The target is a tetratricopeptide repeat protein.

Target sequence: MTVMEFEKAAAGKFEGALLALWWDAKGDWERAHEVAQDVSGADGAWVHAYLHRKEGDLGNAAYWYRQAGREVARGDLRVEWEGIVGEMLGRG

Starting binder sequence: MSLRERFERALEKYRRLVREAAERRRRAGGGEEAERAYREAVRGAHFRYLDVFAHSPDPEVQRLLAQL

Structure prediction before any mutation:
Amino acid sequence: MTVMEFEKAAAGKFEGALLALWWDAKGDWERAHEVAQDVSGADGAWVHAYLHRKEGDLGNAAYWYRQAGREVARGDLRVEWEGIVGEMLGRG
Amino acid sequence: MSLRERFERALEKYRRLVREAAERRRRAGGGEEAERAYREAVRGAHFRYLDVFAHSPDPEVQRLLAQL
């Protein structure tokens, strides 16, 4: 599945971190965040960090990047979103 | 869903994590390590569920956050 196919898919096809990223792509940050906050592990933490960076809460984002085992991202938000989606779609 | 409803659900989840952390502290028998683990768990629960409300305009949300 490509990133473009992911963005156009129905919500019922995804769970966890991918579901959060799907809601974010639909412009529903609050739904994306509610899903992400309940995803345990590094994948949930990475999505959670991205969402807080997107909203501008860099302190909260820094905490979650640390939980994900990653440095704080500084690049284009869309590029990071695509990278997270690609990584999680690649792992199946 | 309203801001207040979202906060109340988040607060319930936060309190659940704090309760679980308090149980772990109690079973560890106290001491410096158990206290540090408790504080870190509470801090993590706050980042997970409540920090998003830190700048809420609702005065009751702010009052409740200040009590935690």
């Amino acid at each position: 599945m490509t990133v473009m196919e992911f963005e156009k898919a129905a919500a019922g096809k995804f769970e966890g971190a991918l579901l959060a990223l799907w809601w974010d792509a639909k412009g529903d940050w609050e739904r994306a965040h509610e899903v992400a906050q309940d995803v345990s592990g590094a994948d949930g933490a990475w999505v959670h960090a991205y969402l807080h960076r997107k909203e501008g809460d860099l302190g909260n984002a820094a905490y979650w990047y640390r939980q994900a085992g990653r440095e704080v991202a500084r690049g284009d938000l869309r590029v990071e979103w695509e990278g997270i989606v690609g990584e999680m779609l690649g792992r199946g | 869903m309203s801001l207040r409803e979202r906060f109340e659900r988040a607060l319930e989840k936060y309190r659940r994590l704090v309760r679980e952390a308090a149980e772990r502290r109690r079973r560890a028998g106290g001491g410096e390590e158990a206290e540090r683990a408790y504080r870190e768990a509470v801090r993590g629960a706050h980042f997970r569920y409540l920090d998003v409300f830190a700048h809420s305009p609702d005065p009751e949300v702010q009052r409740l956050l200040a009590q935690l």

All structures and binding outcomes described here are computed predictions, and none has been measured experimentally.

## Candidate 1: positions 13 and 47

The binder substitutions Lys13 to Arg and Phe47 to Gly give a candidate expected to be a weaker binder than the starting design, its parent sequence. In the parent, Lys13 on helix 1 forms a salt bridge with target Asp38, and Phe47 on helix 2 rests against target Asn60, Tyr63 and Trp64. The candidate cannot be placed reliably on the target. Arginine keeps the charge, so losing the ring is the likelier cause, although the two effects are not separated.

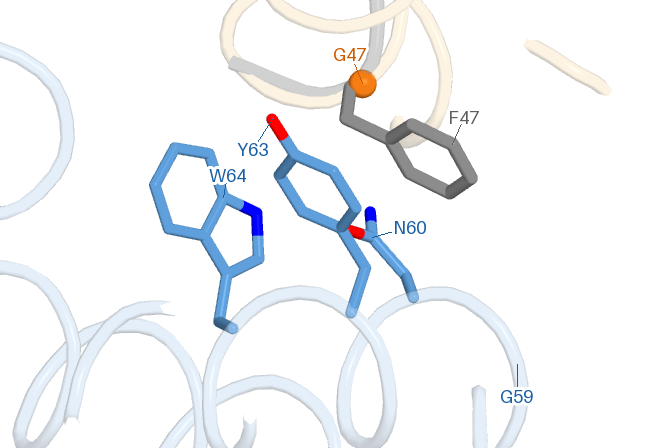
Phe47 to Gly, overlaid on the parent pose, with the old side chain in gray, the new residue in orange and target Gly59, Asn60, Tyr63 and Trp64 in blue. These views use one predicted model apiece and draw its polar contacts as dashes; a bond that most other predictions lack is treated as absent in the text.

## Candidate 2: positions 40 and 47

With Glu40 to Trp and Phe47 to Trp, both on helix 2, the design is expected to be a weaker binder. Binder Glu40 has no stable target contact to lose, and neither tryptophan can be located with confidence. The larger indole may fit poorly where Phe47 sits, but position 40 could also contribute.

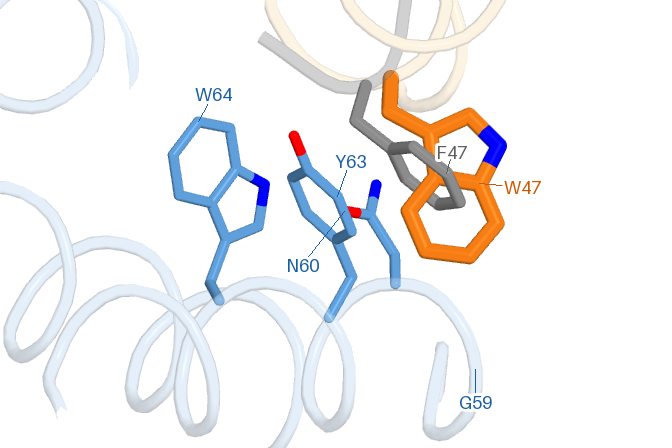
Phe47 to Trp, with target Gly59, Asn60, Tyr63 and Trp64.

## Candidate 3: positions 47 and 48

Phe47 to Gln with Arg48 to Leu is expected to yield a weaker binder. Arg48 of the parent sequence hydrogen bonds to the backbone of target Gln37 and lies against Gln37 and Trp64. The new arrangement is uncertain, but leucine's side chain cannot donate that bond and glutamine has no ring, so either substitution could be responsible.

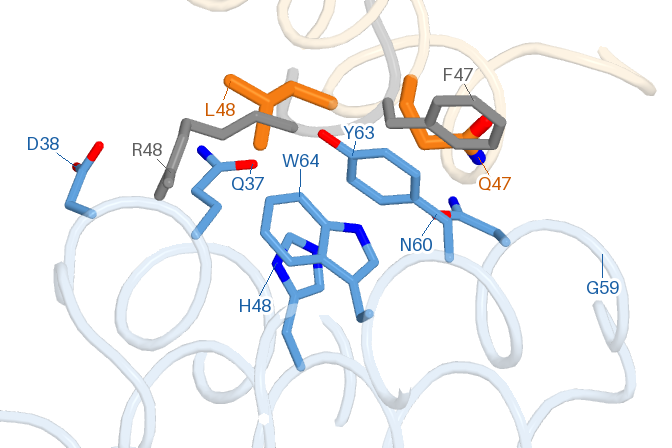
Phe47 to Gln and Arg48 to Leu on the parent pose, with target Gln37, Asn60, Tyr63 and Trp64.

## Candidate 4: positions 47 and 49

This candidate combines Phe47 to Trp with Tyr49 to His and is expected to be a weaker binder. Binder Tyr49, on helix 2, meets target Gln37 and hydrogen bonds to Asp38. No dependable complex emerges, though the shorter histidine might fail to reach Asp38. Both tryptophan variants at position 47 fare poorly, but neither isolates that substitution.

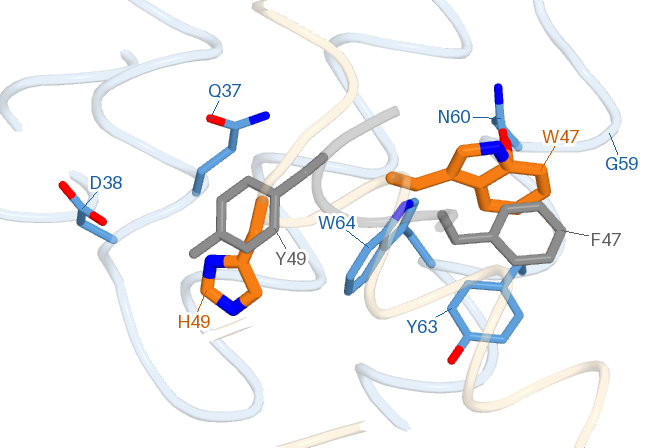
Phe47 to Trp and Tyr49 to His, with target Gln37, Asp38, Asn60, Tyr63 and Trp64.

## Candidate 5: positions 6 and 52

A weaker binder is expected from Arg6 to Met together with Val52 to Ala. In the parent sequence, Arg6 on helix 1 pairs with target Glu30, while Val52 on helix 2 nestles against target Trp29, His33 and His52. The candidate's contacts are unresolved. Methionine removes a charge and alanine offers those rings less nonpolar surface, and either loss may matter.

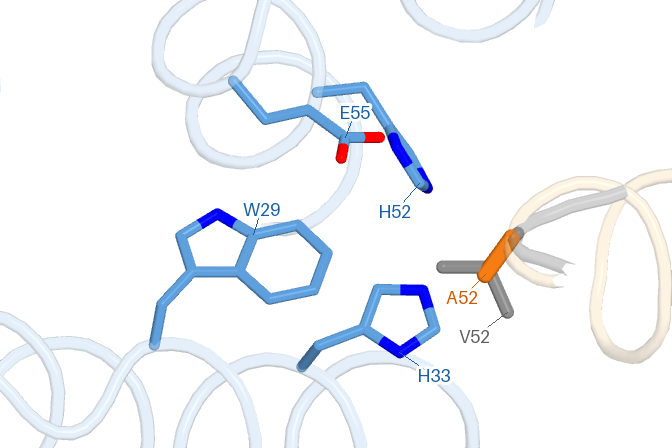
Val52 to Ala on the parent pose, with target Trp29, His33, His52 and Glu55.

## Candidate 6: position 51

Asp51 to Phe alone is expected to make a weaker binder. Binder Asp51, on helix 2, touches and hydrogen bonds to target Asn60, but also lies near the like charge of Asp57. Phenylalanine has no reliable placement. Its bulk, or the missing hydrogen bond, presumably outweighs any relief from repulsion.

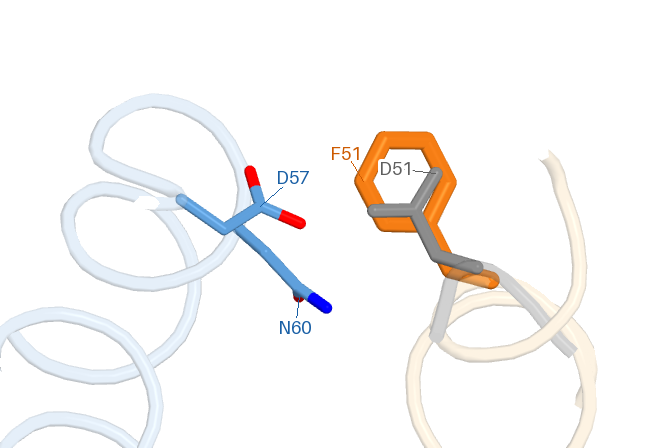
Asp51 to Phe, with target Asp57 and Asn60.

## Candidate 7: positions 9 and 48

Carrying Arg9 to Lys and Arg48 to Trp, the candidate is expected to be a weaker binder. Binder Arg9, on helix 1, only grazes target Glu34, and lysine preserves its charge. Suspicion therefore falls on position 48, where a rigid indole may not reproduce arginine's reach to the target Gln37 backbone, though the modelled complex is too uncertain to confirm this.

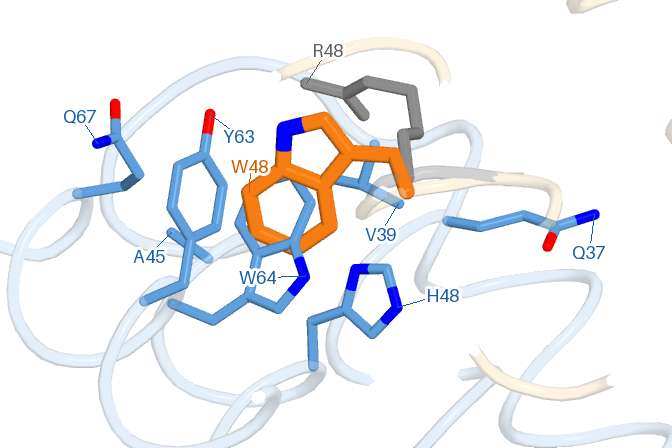
Arg48 to Trp on the parent pose, with target residues including Gln37, Val39 and Trp64.

## Candidate 8: position 47

The single substitution Phe47 to Glu is expected to give a weaker binder. It replaces the ring lying against target Asn60, Tyr63 and Trp64 with a carboxylate that is costly to bury. Although the new contacts are unknown, this isolated change suggests that the patch prefers an aromatic partner to an acidic one.

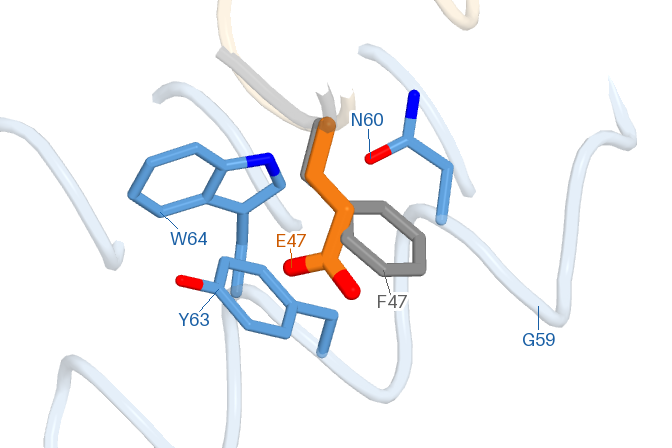
Phe47 to Glu on the parent pose, with target Gly59, Asn60, Tyr63 and Trp64.

## Candidate 9: position 48

With only Arg48 to Val, the design is expected to be a weaker binder. Its binding geometry is unsettled, but valine's side chain cannot hydrogen bond to the target Gln37 backbone and is probably too short to cover Trp64. Arginine's length and polar tip plausibly both count, as may valine's lower helix propensity.

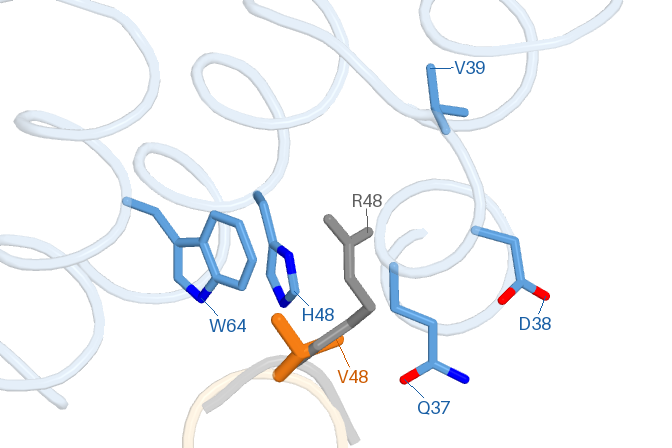
Arg48 to Val on the parent pose, with target Gln37, Asp38, Val39, His48 and Trp64.

## Candidate 10: positions 9 and 52

Arg9 to Leu accompanies Val52 to Phe, and the result is expected to be a weaker binder. Binder Arg9 has only a marginal contact with target Glu34, whereas Val52 sits against target Trp29, His33 and His52. Phenylalanine may crowd these rings, a tentative reading given the paired substitutions and the lack of a trustworthy complex.

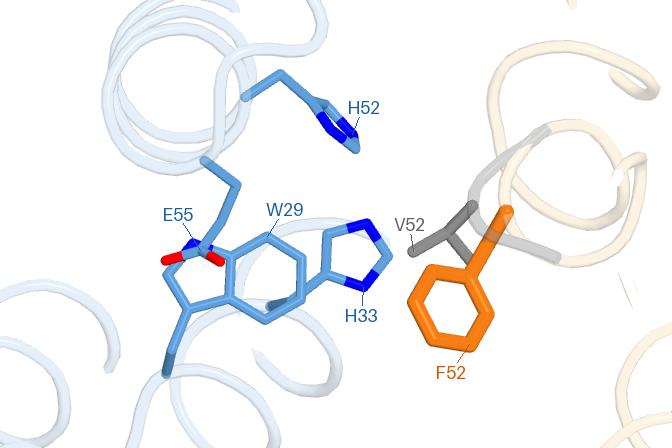
Val52 to Phe, with target Trp29, His33, His52 and Glu55.

## Candidate 11: position 56

Ser56 to Arg is expected to make a stronger binder. In the binder loop following helix 2, serine makes no lasting contact with the target, whereas arginine forms salt bridges with target Glu30 and Glu55. A long, positive side chain can reach acidic groups that serine leaves unused, which probably explains the gain. This candidate becomes the parent sequence.

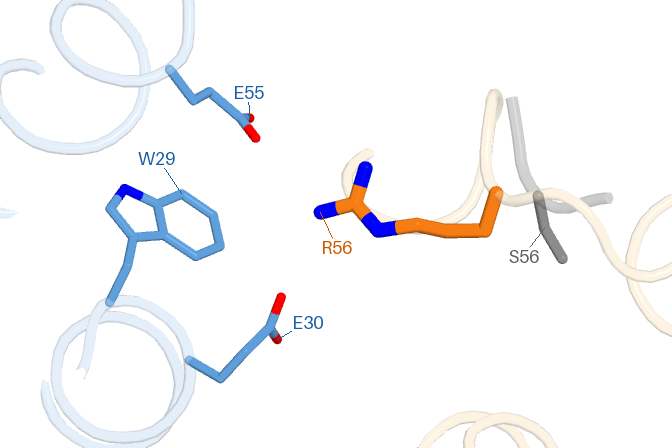
Ser56 to Arg, with target Trp29, Glu30 and Glu55.

## Candidate 12: positions 43 and 52

Arg43 to Phe and Val52 to Lys are together expected to give a much weaker binder than the new parent sequence. There, Arg43 on helix 2 leans on target Tyr63, close to the like charge of Arg66. The candidate has no well-defined binding mode. Phenylalanine would remove that repulsion, so a long, charged lysine among the target rings around binder position 52 is the more plausible liability.

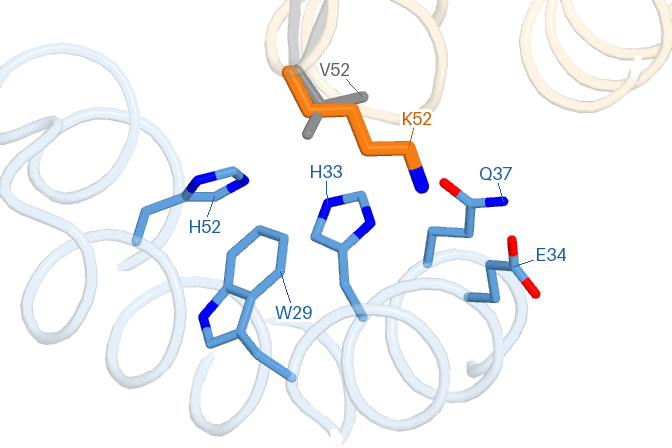
Val52 to Lys on the parent pose, with target Trp29, His33, Glu34, Gln37 and His52.

## Candidate 13: positions 1 and 13

A much weaker binder is expected when Met1 to Val is paired with Lys13 to Asn. The binder's terminal Met1 has no persistent target contact, while Lys13 pairs with target Asp38. The new contacts cannot be assigned, but a short, neutral asparagine cannot keep that salt bridge, making its loss the likelier explanation.

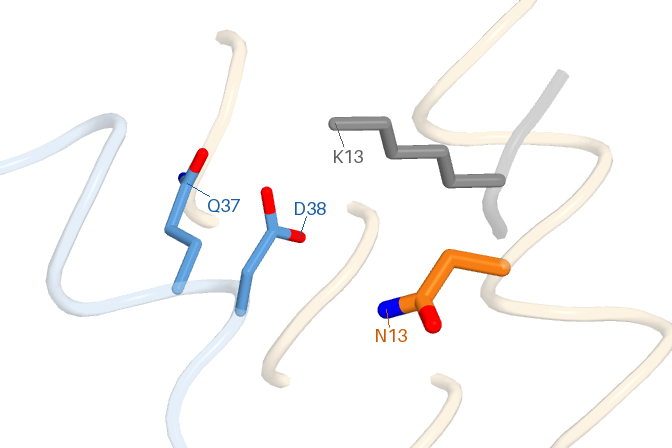
Lys13 to Asn, with target Gln37 and Asp38.

## Candidate 14: positions 43 and 56

The candidate bearing Arg43 to Tyr and Arg56 to Phe is expected to be a far weaker binder. Tyrosine could in principle retain the packing of binder Arg43 against target Tyr63, but phenylalanine cannot replace the salt bridges to target Glu30 and Glu55. That loss probably dominates, although no reliable structure supports the inference.

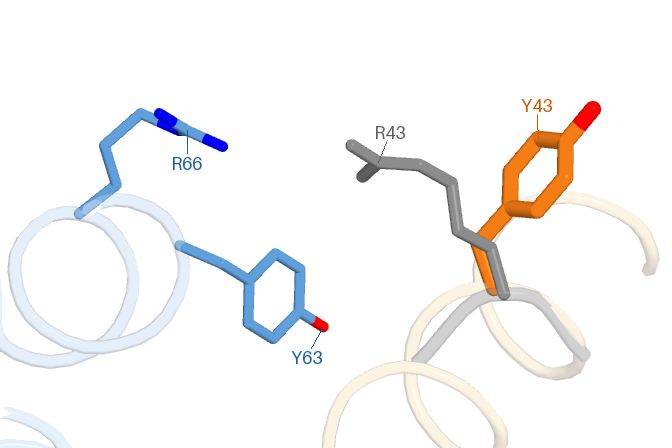
Arg43 to Tyr on the parent pose, with target Tyr63 and Arg66.

## Candidate 15: positions 49 and 52

Combining Tyr49 to Phe with Val52 to Arg is expected to produce a much weaker binder. The first substitution removes the hydroxyl that bonds to target Asp38, and the second puts a large cation where valine meets target Trp29, His33 and His52. Both could be harmful, and the uncertain complex does not distinguish between them.

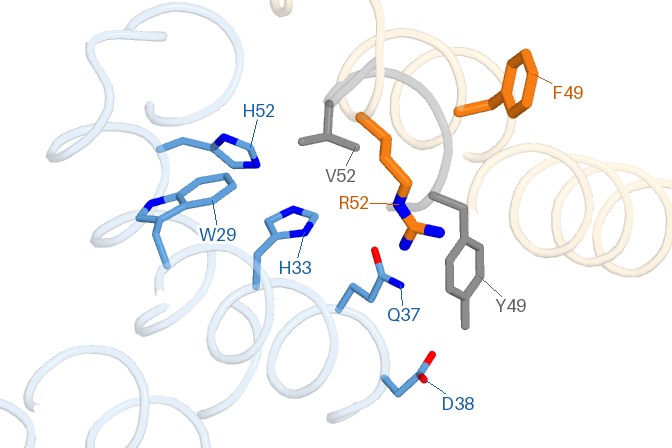
Val52 to Arg and Tyr49 to Phe on the parent pose, with target Trp29, His33, Gln37, Asp38 and His52.

## Candidate 16: positions 49 and 50

Tyr49 to Phe, here with Leu50 to Phe, is expected to leave a much weaker binder. Binder Leu50, on helix 2, does not steadily engage the target, which points toward the lost hydrogen bond between Tyr49 and target Asp38. However, the candidate's placement is unreliable, and a larger residue at position 50 might disturb the binder's own packing.

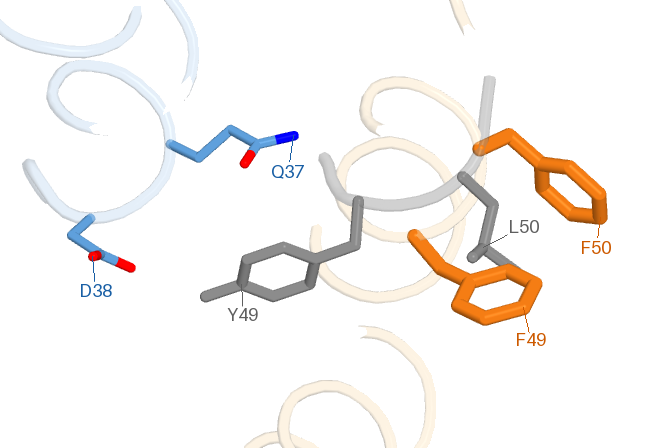
Tyr49 to Phe and Leu50 to Phe, with target Gln37 and Asp38.

## Candidate 17: positions 43 and 44

With Arg43 to Glu and Gly44 to Glu, the design is expected to be a stronger binder. Binder Glu43 keeps the packing against target Tyr63 without placing a positive charge beside Arg66. Glu44 only brushes target Tyr63 and Trp64, much as glycine brushes Tyr63. Relief of repulsion and a steadier helix 2 after replacing glycine are both plausible contributions. Both substitutions join Arg56 in the parent sequence.

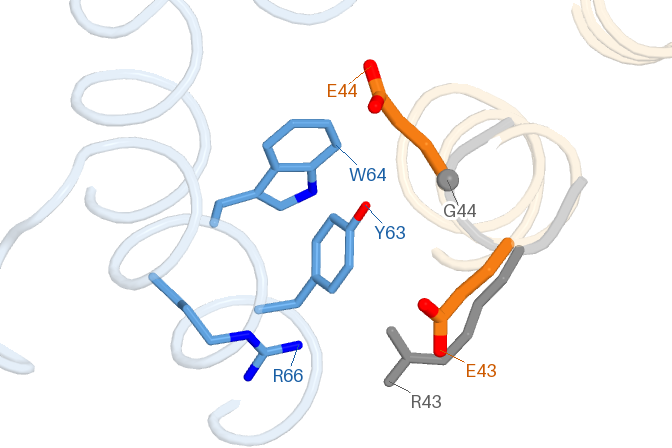
Arg43 to Glu and Gly44 to Glu, with target Tyr63, Trp64 and Arg66.

## Candidate 18: positions 44 and 56

Glu44 to Val plus Arg56 to Gln is expected to give a much weaker binder. Binder Glu44 makes only glancing contacts, while Arg56 bridges target Glu30 and Glu55. The new geometry is undetermined. Glutamine is polar but uncharged, so the result is consistent with a need for positive charge here, although valine may also destabilize helix 2.

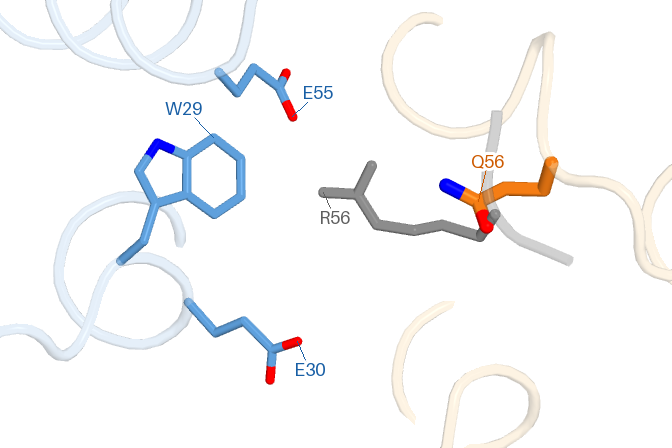
Arg56 to Gln, with target Trp29, Glu30 and Glu55.

## Candidate 19: positions 47 and 51

Phe47 to Tyr and Asp51 to Ser give a candidate expected to be a much stronger binder. Binder Tyr47 retains the packing against target Asn60, Tyr63 and Trp64 and adds a backbone hydrogen bond with Trp64. Ser51 no longer packs against target Asn60 but still hydrogen bonds to it, and carries no negative charge near Asp57. The added bond and reduced repulsion may both help, though their shares are unknown. Both substitutions are kept.

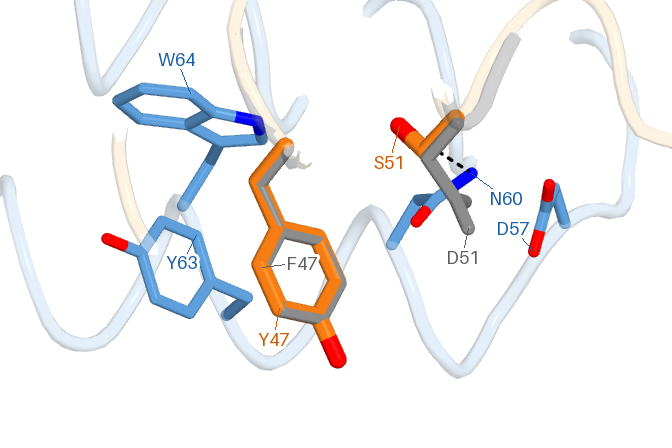
Phe47 to Tyr and Asp51 to Ser, with target Asp57, Asn60, Tyr63 and Trp64.

## Preferences of the target

Candidate 19 is the best design overall and is expected to be a much stronger binder than the starting sequence, from which it differs by Glu43, Glu44, Tyr47, Ser51 and Arg56.

Final binder sequence: MSLRERFERALEKYRRLVREAAERRRRAGGGEEAERAYREAVEEAHYRYLSVFAHRPDPEVQRLLAQL

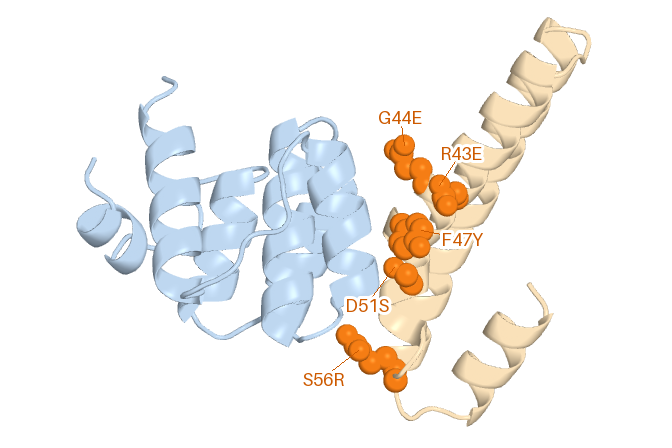
The final complex, with the target in pale blue, the binder in pale orange and side chains that differ from the start as orange spheres.

The predictions favor an interface centered on binder helix 2. Position 47 suits a single aromatic ring against target Asn60, Tyr63 and Trp64, with tyrosine in the best design. Binder Arg48 supplies length and hydrogen bond donors, reaching the backbone of target Gln37 and Val39 in the final model. Binder Tyr49 offers a hydroxyl to target Asp38, and the compact Val52 fits against target Trp29, His33 and His52.

Around this core, the predictions favor complementary charge. Binder Arg56 pairs with target Glu30 and Glu55, Lys13 with target Asp38, and Arg6 with target Glu34 in place of its starting partner Glu30. The best design also avoids like charges, with glutamate at position 43, where arginine lies near target Arg66, and a small, neutral hydrogen bonding residue at position 51, where aspartate lies near target Asp57.

Single substitutions argue against glutamate at binder position 47, valine at 48 and phenylalanine at 51. On the less direct evidence of paired substitutions, the predictions also favor avoiding tryptophan at 47 or 48, loss of the hydroxyl at 49, smaller, bulkier or charged residues at 52, and loss of positive charge at 13 or 56.